The target was the ChsH2 rubredoxin-like zinc ribbon domain-containing protein from Patulibacter, possibly just one domain of it: MSTPLRIPICDRCALALWPPRTLCPRCGGGAWREGDGSRGRAEQTTDLTGDGAPRLATVRLDAGPVVIARAPGVAAGDRVTLSLDAGALQADPDPGSHDRG

The starting binder was a nanobody of 118 residues: QVQLQESGGGLVQPGGSLRLSCIASGRTDSIIFMGWFRQVPGKERTFVSGILLFYDFTYYVNSVKGRFTISRDRAKNTVYLQMNSLKPEDTAVYYCAALDFYTFGFYWGQGTQVTVSS

This is the structural model for those sequences.
């Protein structure tokens, strides 16, 4: 069972990022709150050859940061939902991402 | 710039083992995935195994699952490929590869020859 991605947001300057850090790289603050990181758009995907090769994607989260996720069935430009699945970041296409016709 | 240096290739009999190493140096802070590809003369370079560095999540092509194990030493910027139960079909030049976050493109090593022959 996967859970929607929650991301740290700096309490001081509101920078959202992934992965978590101890100190905010923008302002140096050390206090963080949780925010929604579960929605975004795939920007780039890998095209590796071979059975079992992963599809990876960069995903620009609506909250701002770009993350790297496993992204089976995802094409560049797709709206995606981000979740943690067994400790790994997973991007799945939103309903209607390829509903073009 | 990122430089990758492979080592550990060689000649081995079927059923034998080899351990490949790849050391990354230079501007490595943007590398998000490292792995191994292999190439037989006259064919395209194909994926073998890789590791998504942030999560330590590992990937293998089906033909090597159960025989090859990828691991890494975070402190040394080094990725290892333990190759057991080697078959003649594993004979190839093995290339280390590193995926850059910003360009989403690969850096490549020079390759190390693995030859499995009786």
């Amino acid at each position: 069972m996967s859970t929607p991605l929650r991301i740290p947001i700096c309490d001081r300057c509101a920078l959202a990022l992934w992965p978590p850090r101890t100190l905010c790289p923008r302002c140096g603050g050390g206090a963080w709150r949780e925010g929604d990181g579960s929605r975004g758009r795939a920007e780039q995907t890998t095209d590796l050859t071979g059975d079992g090769a992963p599809r990876l994607a960069t995903v620009r989260l609506d909250a701002g940061p770009v993350v790297i996720a496993r992204a089976p069935g995802v094409a560049a430009g797709d709206r995606v939902t981000l979740s943690l699945d067994a400790g790994a970041l997973q991007a799945d296409p939103d309903p209607g991402s390829h509903d073009r016709g | 710039q990122v430089q990758l240096q492979e080592s550990g290739g060689g000649l081995v009999q079927p059923g034998g083992s080899l351990r490949l190493s790849c050391i990354a140096s230079g501007r490595t802070d943007s590398i998000i995935f490292m792995g191994w590809f292999r190439q037989v003369p006259g064919k395209e370079r194909t994926f073998v195994s890789g590791i998504l560095l942030f999560y330590d999540f590992t990937y293998y092509v089906n033909s090597v699952k159960g025989r090859f194990t990828i691991s890494r030493d975070r402190a040394k910027n080094t990725v290892y490929l333990q190759m057991n139960s080697l078959k003649p079909e594993d004979t190839a030049v093995y290339y280390c590869a590193a995926l850059d976050f910003y360009t989403f493109g690969f850096y490549w090593g020079q390759g190390t020859q693995v030859t499995v022959s009786s």

The site on the target combined strands and loops. The strands supplied Q44 to T46, L56 to T58, V66 to I68, R70, A88 and L89, while the loops supplied W18, P19, G87 and the stretch from L48 to P54. Residues are numbered sequentially along each chain, without an antibody numbering scheme. All structures and changes in binding described here came from computation, not experiment. The starting nanobody could not be placed on the target with confidence, and it served as the first running best.

The first trial made the swap F57V in the binder's CDR2, and the modelled interface improved. Valine settled against the target's A88. With no reliable starting pose, there were no old contacts to compare, but a compact, branched side chain may have fitted beside this alanine more easily than a ring did. F57V was carried forward.

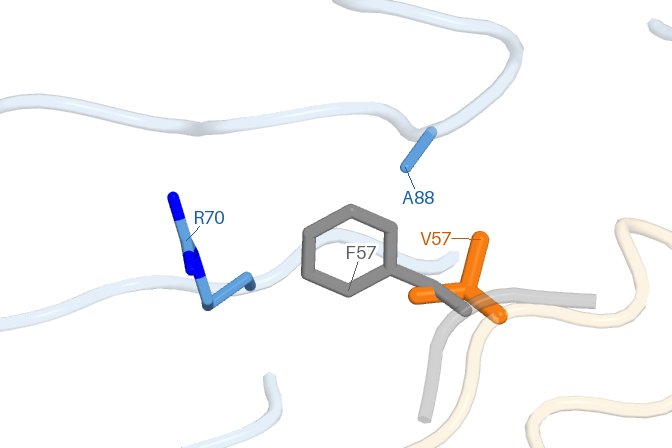
The F57V swap near the target's R70 and A88, with the old side chain in gray, the new one in orange and target residues in blue. Throughout, dashed lines are the polar contacts of just the one model drawn; the discussion ignores those that don't recur across predictions.

Next came I32A in CDR1, which was predicted to stabilize the complex greatly. Isoleucine had rested against the target's I68, whereas alanine only grazed it. Less contact does not by itself explain a gain, though trimming the side chain may have relieved crowding around I68, which other binder loops also approached. The swap joined the running best.

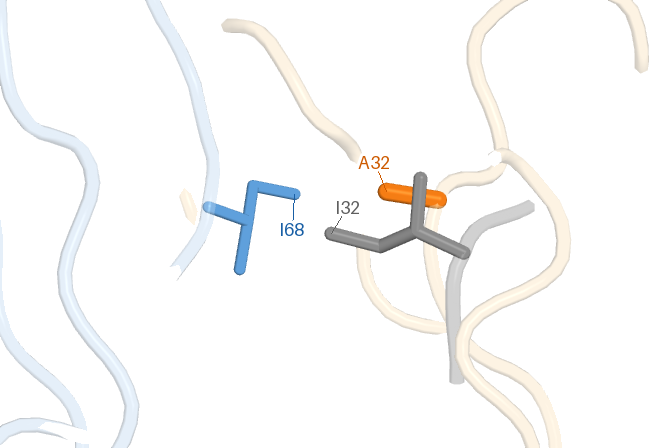
The I32A swap beside the target's I68.

Trial 3 tested F106Y in CDR3, and its predicted effect was strongly negative. Both rings lay against the target's L48, but contacts disappeared in the binder's framework. Its T46 left the target's T49, and its V61 and N62 lost their hold on the target's D51, including a hydrogen bond between backbones. The added hydroxyl may have been hard to accommodate here, shifting the binder against that loop. F106 stayed.

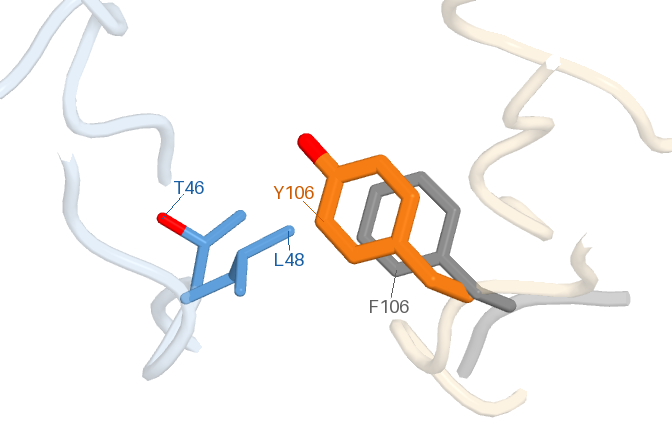
The F106Y swap with the target's T46 and L48.

Trial 4 combined F101L/Y102S in CDR3, and predicted affinity was much lower. F101 had covered the target's V66 and I68, while leucine touched T58 instead. Y102 had made a backbone hydrogen bond to the target's Q44, but serine kept no lasting contact. The binder's T103 also lost its bond to Q44, and F104 lost the target's L56. The loop seemed to have shifted, although this trial could not apportion blame between the swaps. Neither was kept.

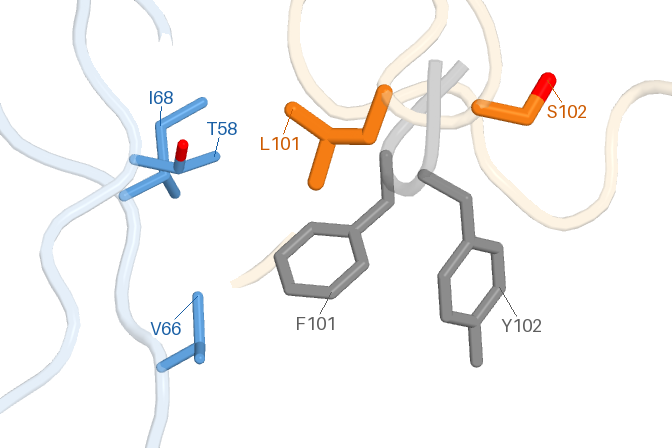
The F101L/Y102S swaps with the target's T58, V66 and I68.

Trial 5 took F101L alone, and it was predicted to destabilize the complex severely. Leucine reached the target's I68 but not V66. The binder's A32 gained contact with I68, but its Y55 stopped resting on P19 and I68, and Y102 lost its bond to Q44. This swap was therefore enough for a large loss without Y102S, suggesting that the broad phenylalanine ring was needed to span the two hydrophobic strand residues. F101 remained.

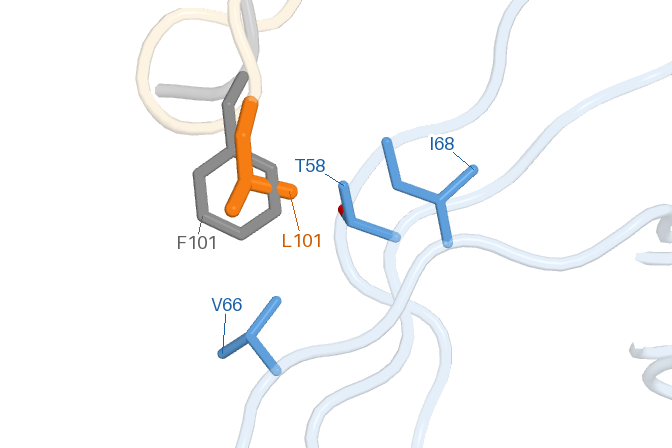
The F101L swap with the target's T58, V66 and I68.

With Y102P in trial 6, the modelled interface deteriorated sharply. Proline preserved the backbone hydrogen bond to the target's Q44, so the contacts did not explain the result. Proline restricts backbone geometry and may have strained CDR3, or the tyrosine ring may have helped support the loop. The swap was discarded.

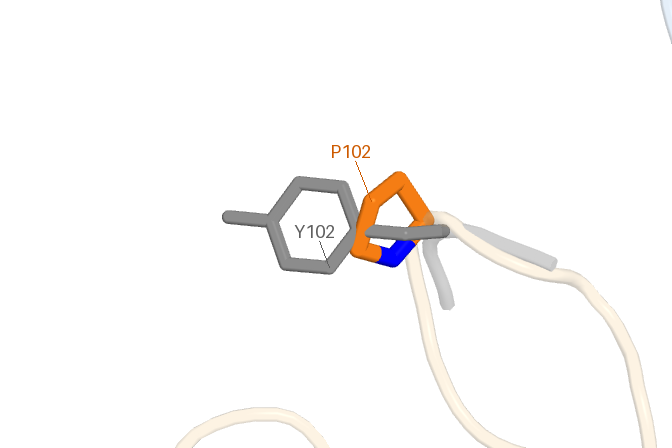
The Y102P swap, with no target residue near enough to be drawn.

Trial 7 introduced Y55D in CDR2, which was predicted to be tolerated, with essentially no change. Tyrosine had touched the target's W18, P19, I68 and L89 and formed a hydrogen bond to the backbone of I68. Aspartate held none of these, while the binder's Y59 gained contact with the target's R70. Either the tyrosine contributed less than its reach suggested or the new contact made up for it. With no gain, the running best kept Y55.

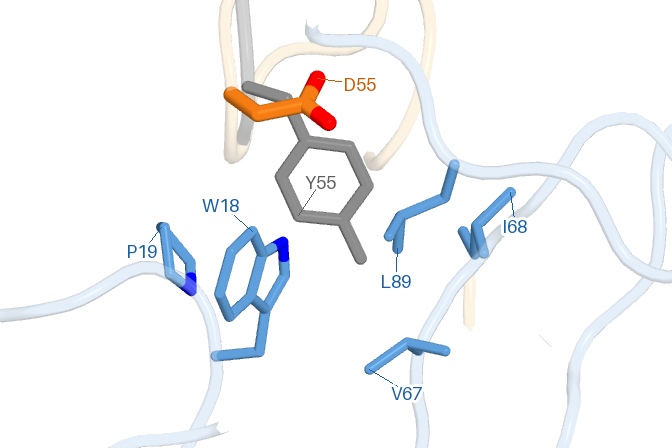
The Y55D swap with the target's W18, P19, V67, I68 and L89.

Trial 8 paired F33Y in CDR1 with F106I in CDR3, a combination predicted to be highly damaging. Position 33 still touched the target's L48 and L56, and position 106 still touched L48. The framework moved, however. The binder's F47 gained the target's G52 but lost L48 and its backbone pairing with T49, and the binder's T46 also left T49. As with F106Y, a change near L48 coincided with a looser grip on that loop, though neither swap could be singled out. Both were dropped.

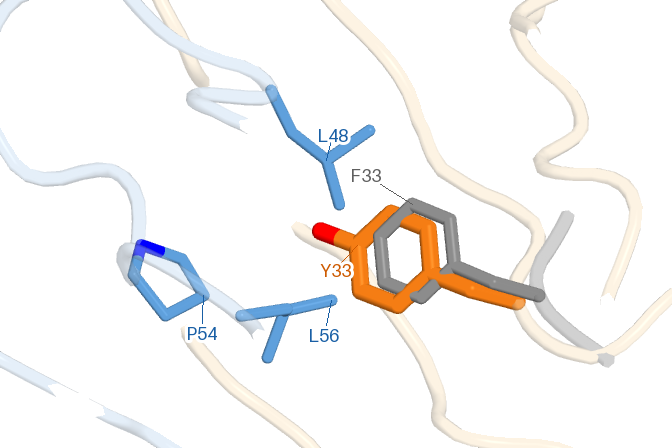
The F33Y swap with the target's L48, P54 and L56.

Trial 9 tried F33L, and predicted affinity was higher. Phenylalanine had pressed against the target's L48 and L56, while leucine only brushed L56. Meanwhile the binder's Y59 came into contact with L56. The smaller hydrophobic side chain may have made room for this neighbour to settle onto the target. F33L joined F57V and I32A in the running best.

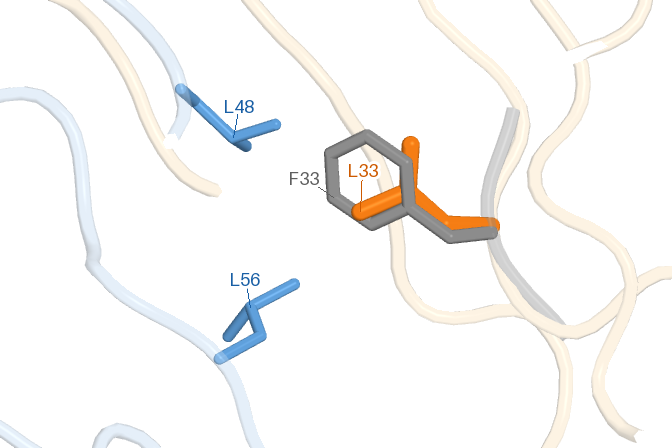
The F33L swap beside the target's L48 and L56.

In trial 10, L99G in CDR3 had a large negative predicted effect. Leucine had leaned on the target's T46, and glycine made no steady contact. Both Y102 and T103 of the binder also lost their backbone hydrogen bonds to the target's Q44. Removing a side chain and freeing the backbone probably left CDR3 less able to hold its shape. L99 was retained.

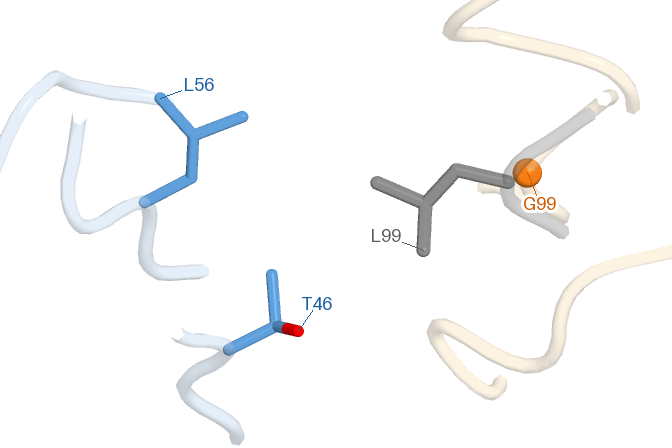
The L99G swap with the target's T46 and L56.

Trial 11 made the CDR3 swap F104P, which was predicted to destabilize the complex greatly. F104 had stretched across the target's Q44 to T46, L56 to T58 and I68, and proline kept only Q44. The binder's L99 lost the target's T46, and the bonds from Y102 and T103 to Q44 vanished. New contacts from the binder's A32, F54 and F101, to I68, P19 and V67 respectively, did not compensate. Proline probably both emptied a central space and distorted the loop, and it was not kept.

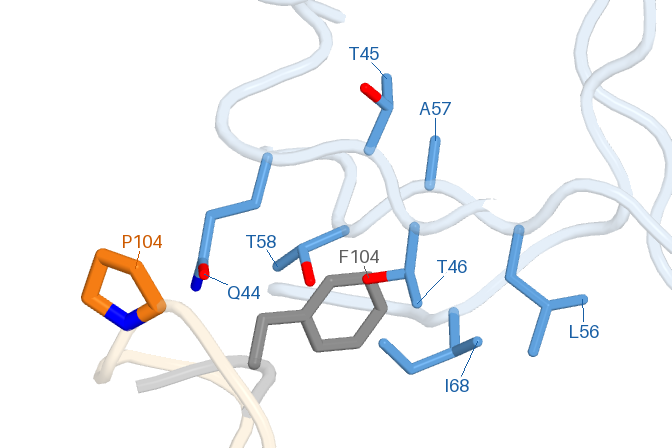
The F104P swap with the target's Q44 to T46, L56 to T58 and I68.

At the same position, trial 12 tested F104W, and predicted affinity was about unchanged. Tryptophan covered the same target residues as phenylalanine, although the binder's L99 lost the target's T46 and Y102 lost its bond to Q44. Taken with the proline result, this suggested that the surface suited a large aromatic ring but offered no reward for extra bulk. F104 stayed.

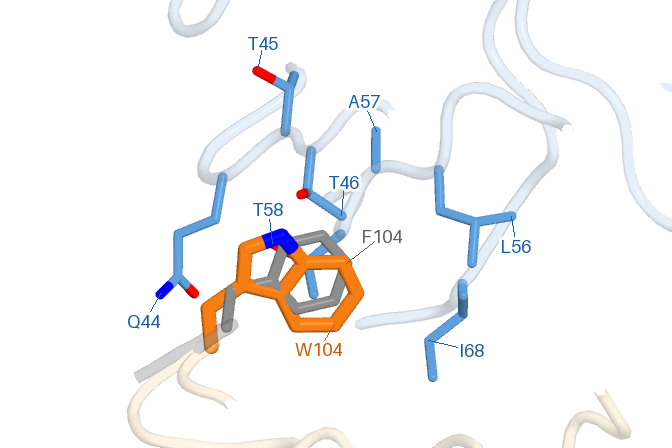
The F104W swap with the target's Q44 to T46, L56 to T58 and I68.

Trial 13 returned to CDR2 with V57Y, and the modelled interface deteriorated. Tyrosine kept valine's contact with the target's A88 and added G87, so a wider reach did not mean a better design. Like the original phenylalanine, it may have been too bulky for this spot. The swap was set aside.

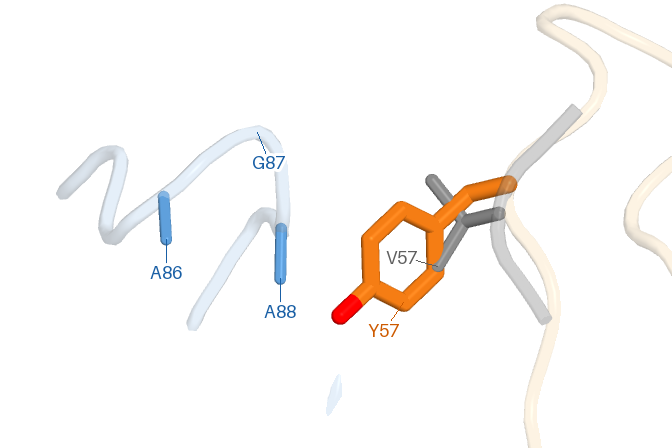
The V57Y swap with the target's A86, G87 and A88.

V57M followed in trial 14, and its predicted effect was negative. Methionine still met the target's A88, but the binder's Y59 lost contact with the target's L56. Valine had now outperformed two aromatic residues and a long flexible one, pointing to a preference for a short, branched side chain that suits strand geometry. V57 remained.

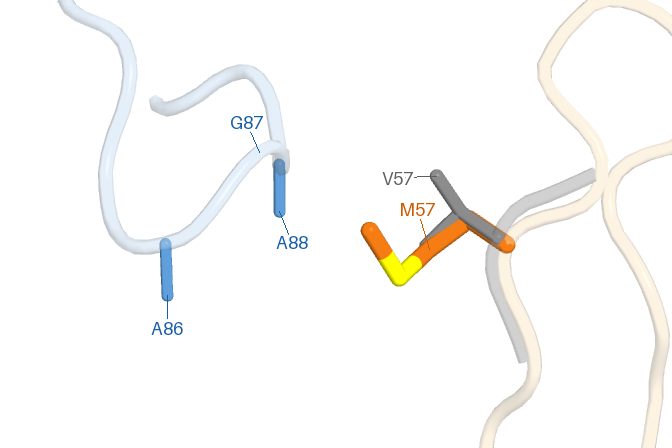
The V57M swap with the target's A86, G87 and A88.

Trial 15 combined F54Q/Y55D in CDR2, and the pair was predicted to be advantageous. F54 had simply lain against the target's I68, whereas glutamine both touched it and formed a hydrogen bond to its backbone. Position 55 gave up its own bond to that backbone, along with its contacts to W18, I68 and L89, keeping only P19. The binder's Y59 gained the target's R70, and F104 lost I68.

Glutamine thus appeared to take over the tyrosine's hydrogen-bonding role, with an amide well suited to an exposed strand backbone. Y55D alone had been neutral in an earlier background, which hinted that glutamine mattered, but F54Q was never tested separately. Both swaps were carried forward.

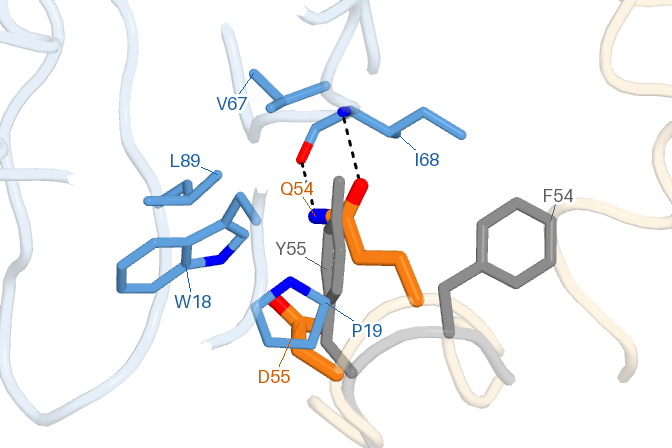
The F54Q/Y55D swaps with the target's W18, P19, V67, I68 and L89.

Trial 16 made T103S in CDR3, and the modelled interface was about as good as before. Serine preserved the backbone hydrogen bond to the target's Q44, and the binder's Q54 gained contact with the target's W18. Threonine's methyl group seemed dispensable, as might be expected for a residue that engaged the target through its backbone. The running best kept T103.

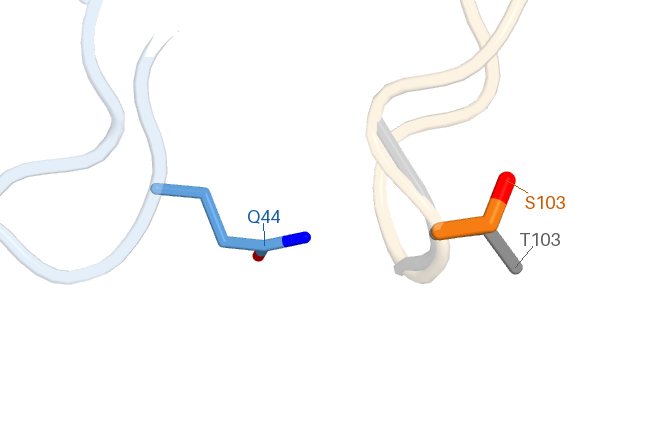
The T103S swap beside the target's Q44.

Trial 17 tested L99M, whose predicted effect was neutral. In this background leucine only skimmed the target's L56, and methionine lightly touched both T46 and L56. The binder's R45 and F47 gained backbone hydrogen bonds to the target's T49, while T103 lost its bond to Q44 and F104 lost L56. Unlike glycine, a similarly sized hydrophobic residue apparently still supported the loop. The swap was not adopted.

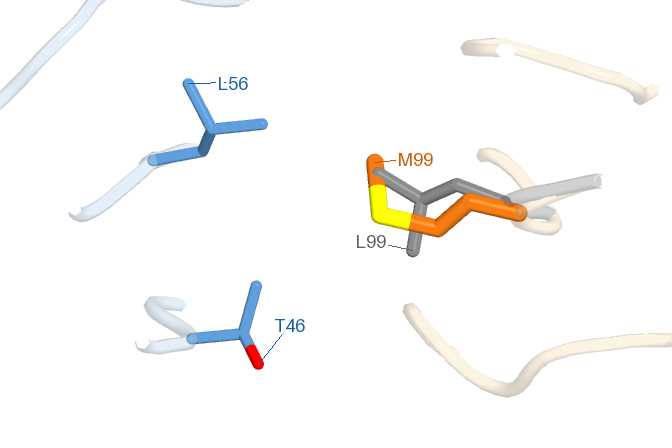
The L99M swap with the target's T46 and L56.

The best design overall came from trial 15 and carried I32A/F33L/F54Q/Y55D/F57V. Its modelled interface was far better than that of the start and was predicted with confidence.

Its sequence was: QVQLQESGGGLVQPGGSLRLSCIASGRTDSIALMGWFRQVPGKERTFVSGILLQDDVTYYVNSVKGRFTISRDRAKNTVYLQMNSLKPEDTAVYYCAALDFYTFGFYWGQGTQVTVSS

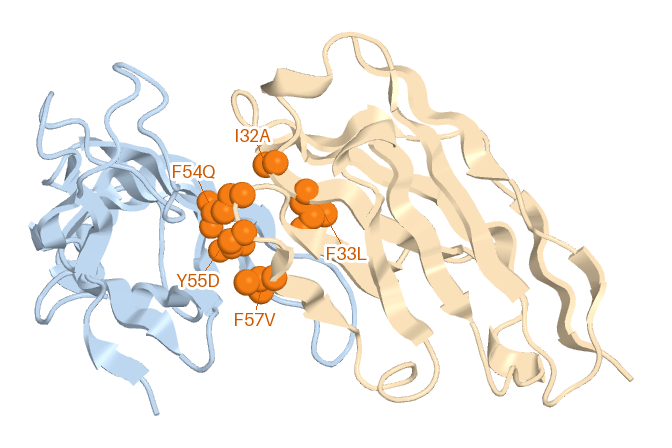
The whole final complex, with the target in pale blue, the binder in pale orange and the side chains that differ from the start as orange spheres.

For this target, the predictions favored an aromatic CDR3 over the strands. That meant phenylalanine at binder position 101 across the target's V66 and I68, phenylalanine or tryptophan at 104 over Q44 to T46 and L56 to T58, and phenylalanine at 106 against L48. The binder's Y102 and a threonine or serine at 103 offered backbone hydrogen bonds to the target's Q44, with leucine or methionine at 99 apparently supporting the loop. The framework residues T46, F47, V61 and N62 held the target's L48 to P54 loop, partly by pairing backbones with T49 and D51.

In CDR1 and CDR2, the predictions favored less bulk: alanine at 32, leucine at 33 and valine at 57 against the target's A88. Glutamine at 54, paired with aspartate at 55, supplied a hydrogen bond to the target's I68 backbone, while the binder's L52 touched I68 and its Y59 lay across P54, L56 and R70. The changes to avoid, by these predictions, were glycine at 99, leucine at 101, proline at 102 or 104, tyrosine at 106, and long or aromatic side chains at 57.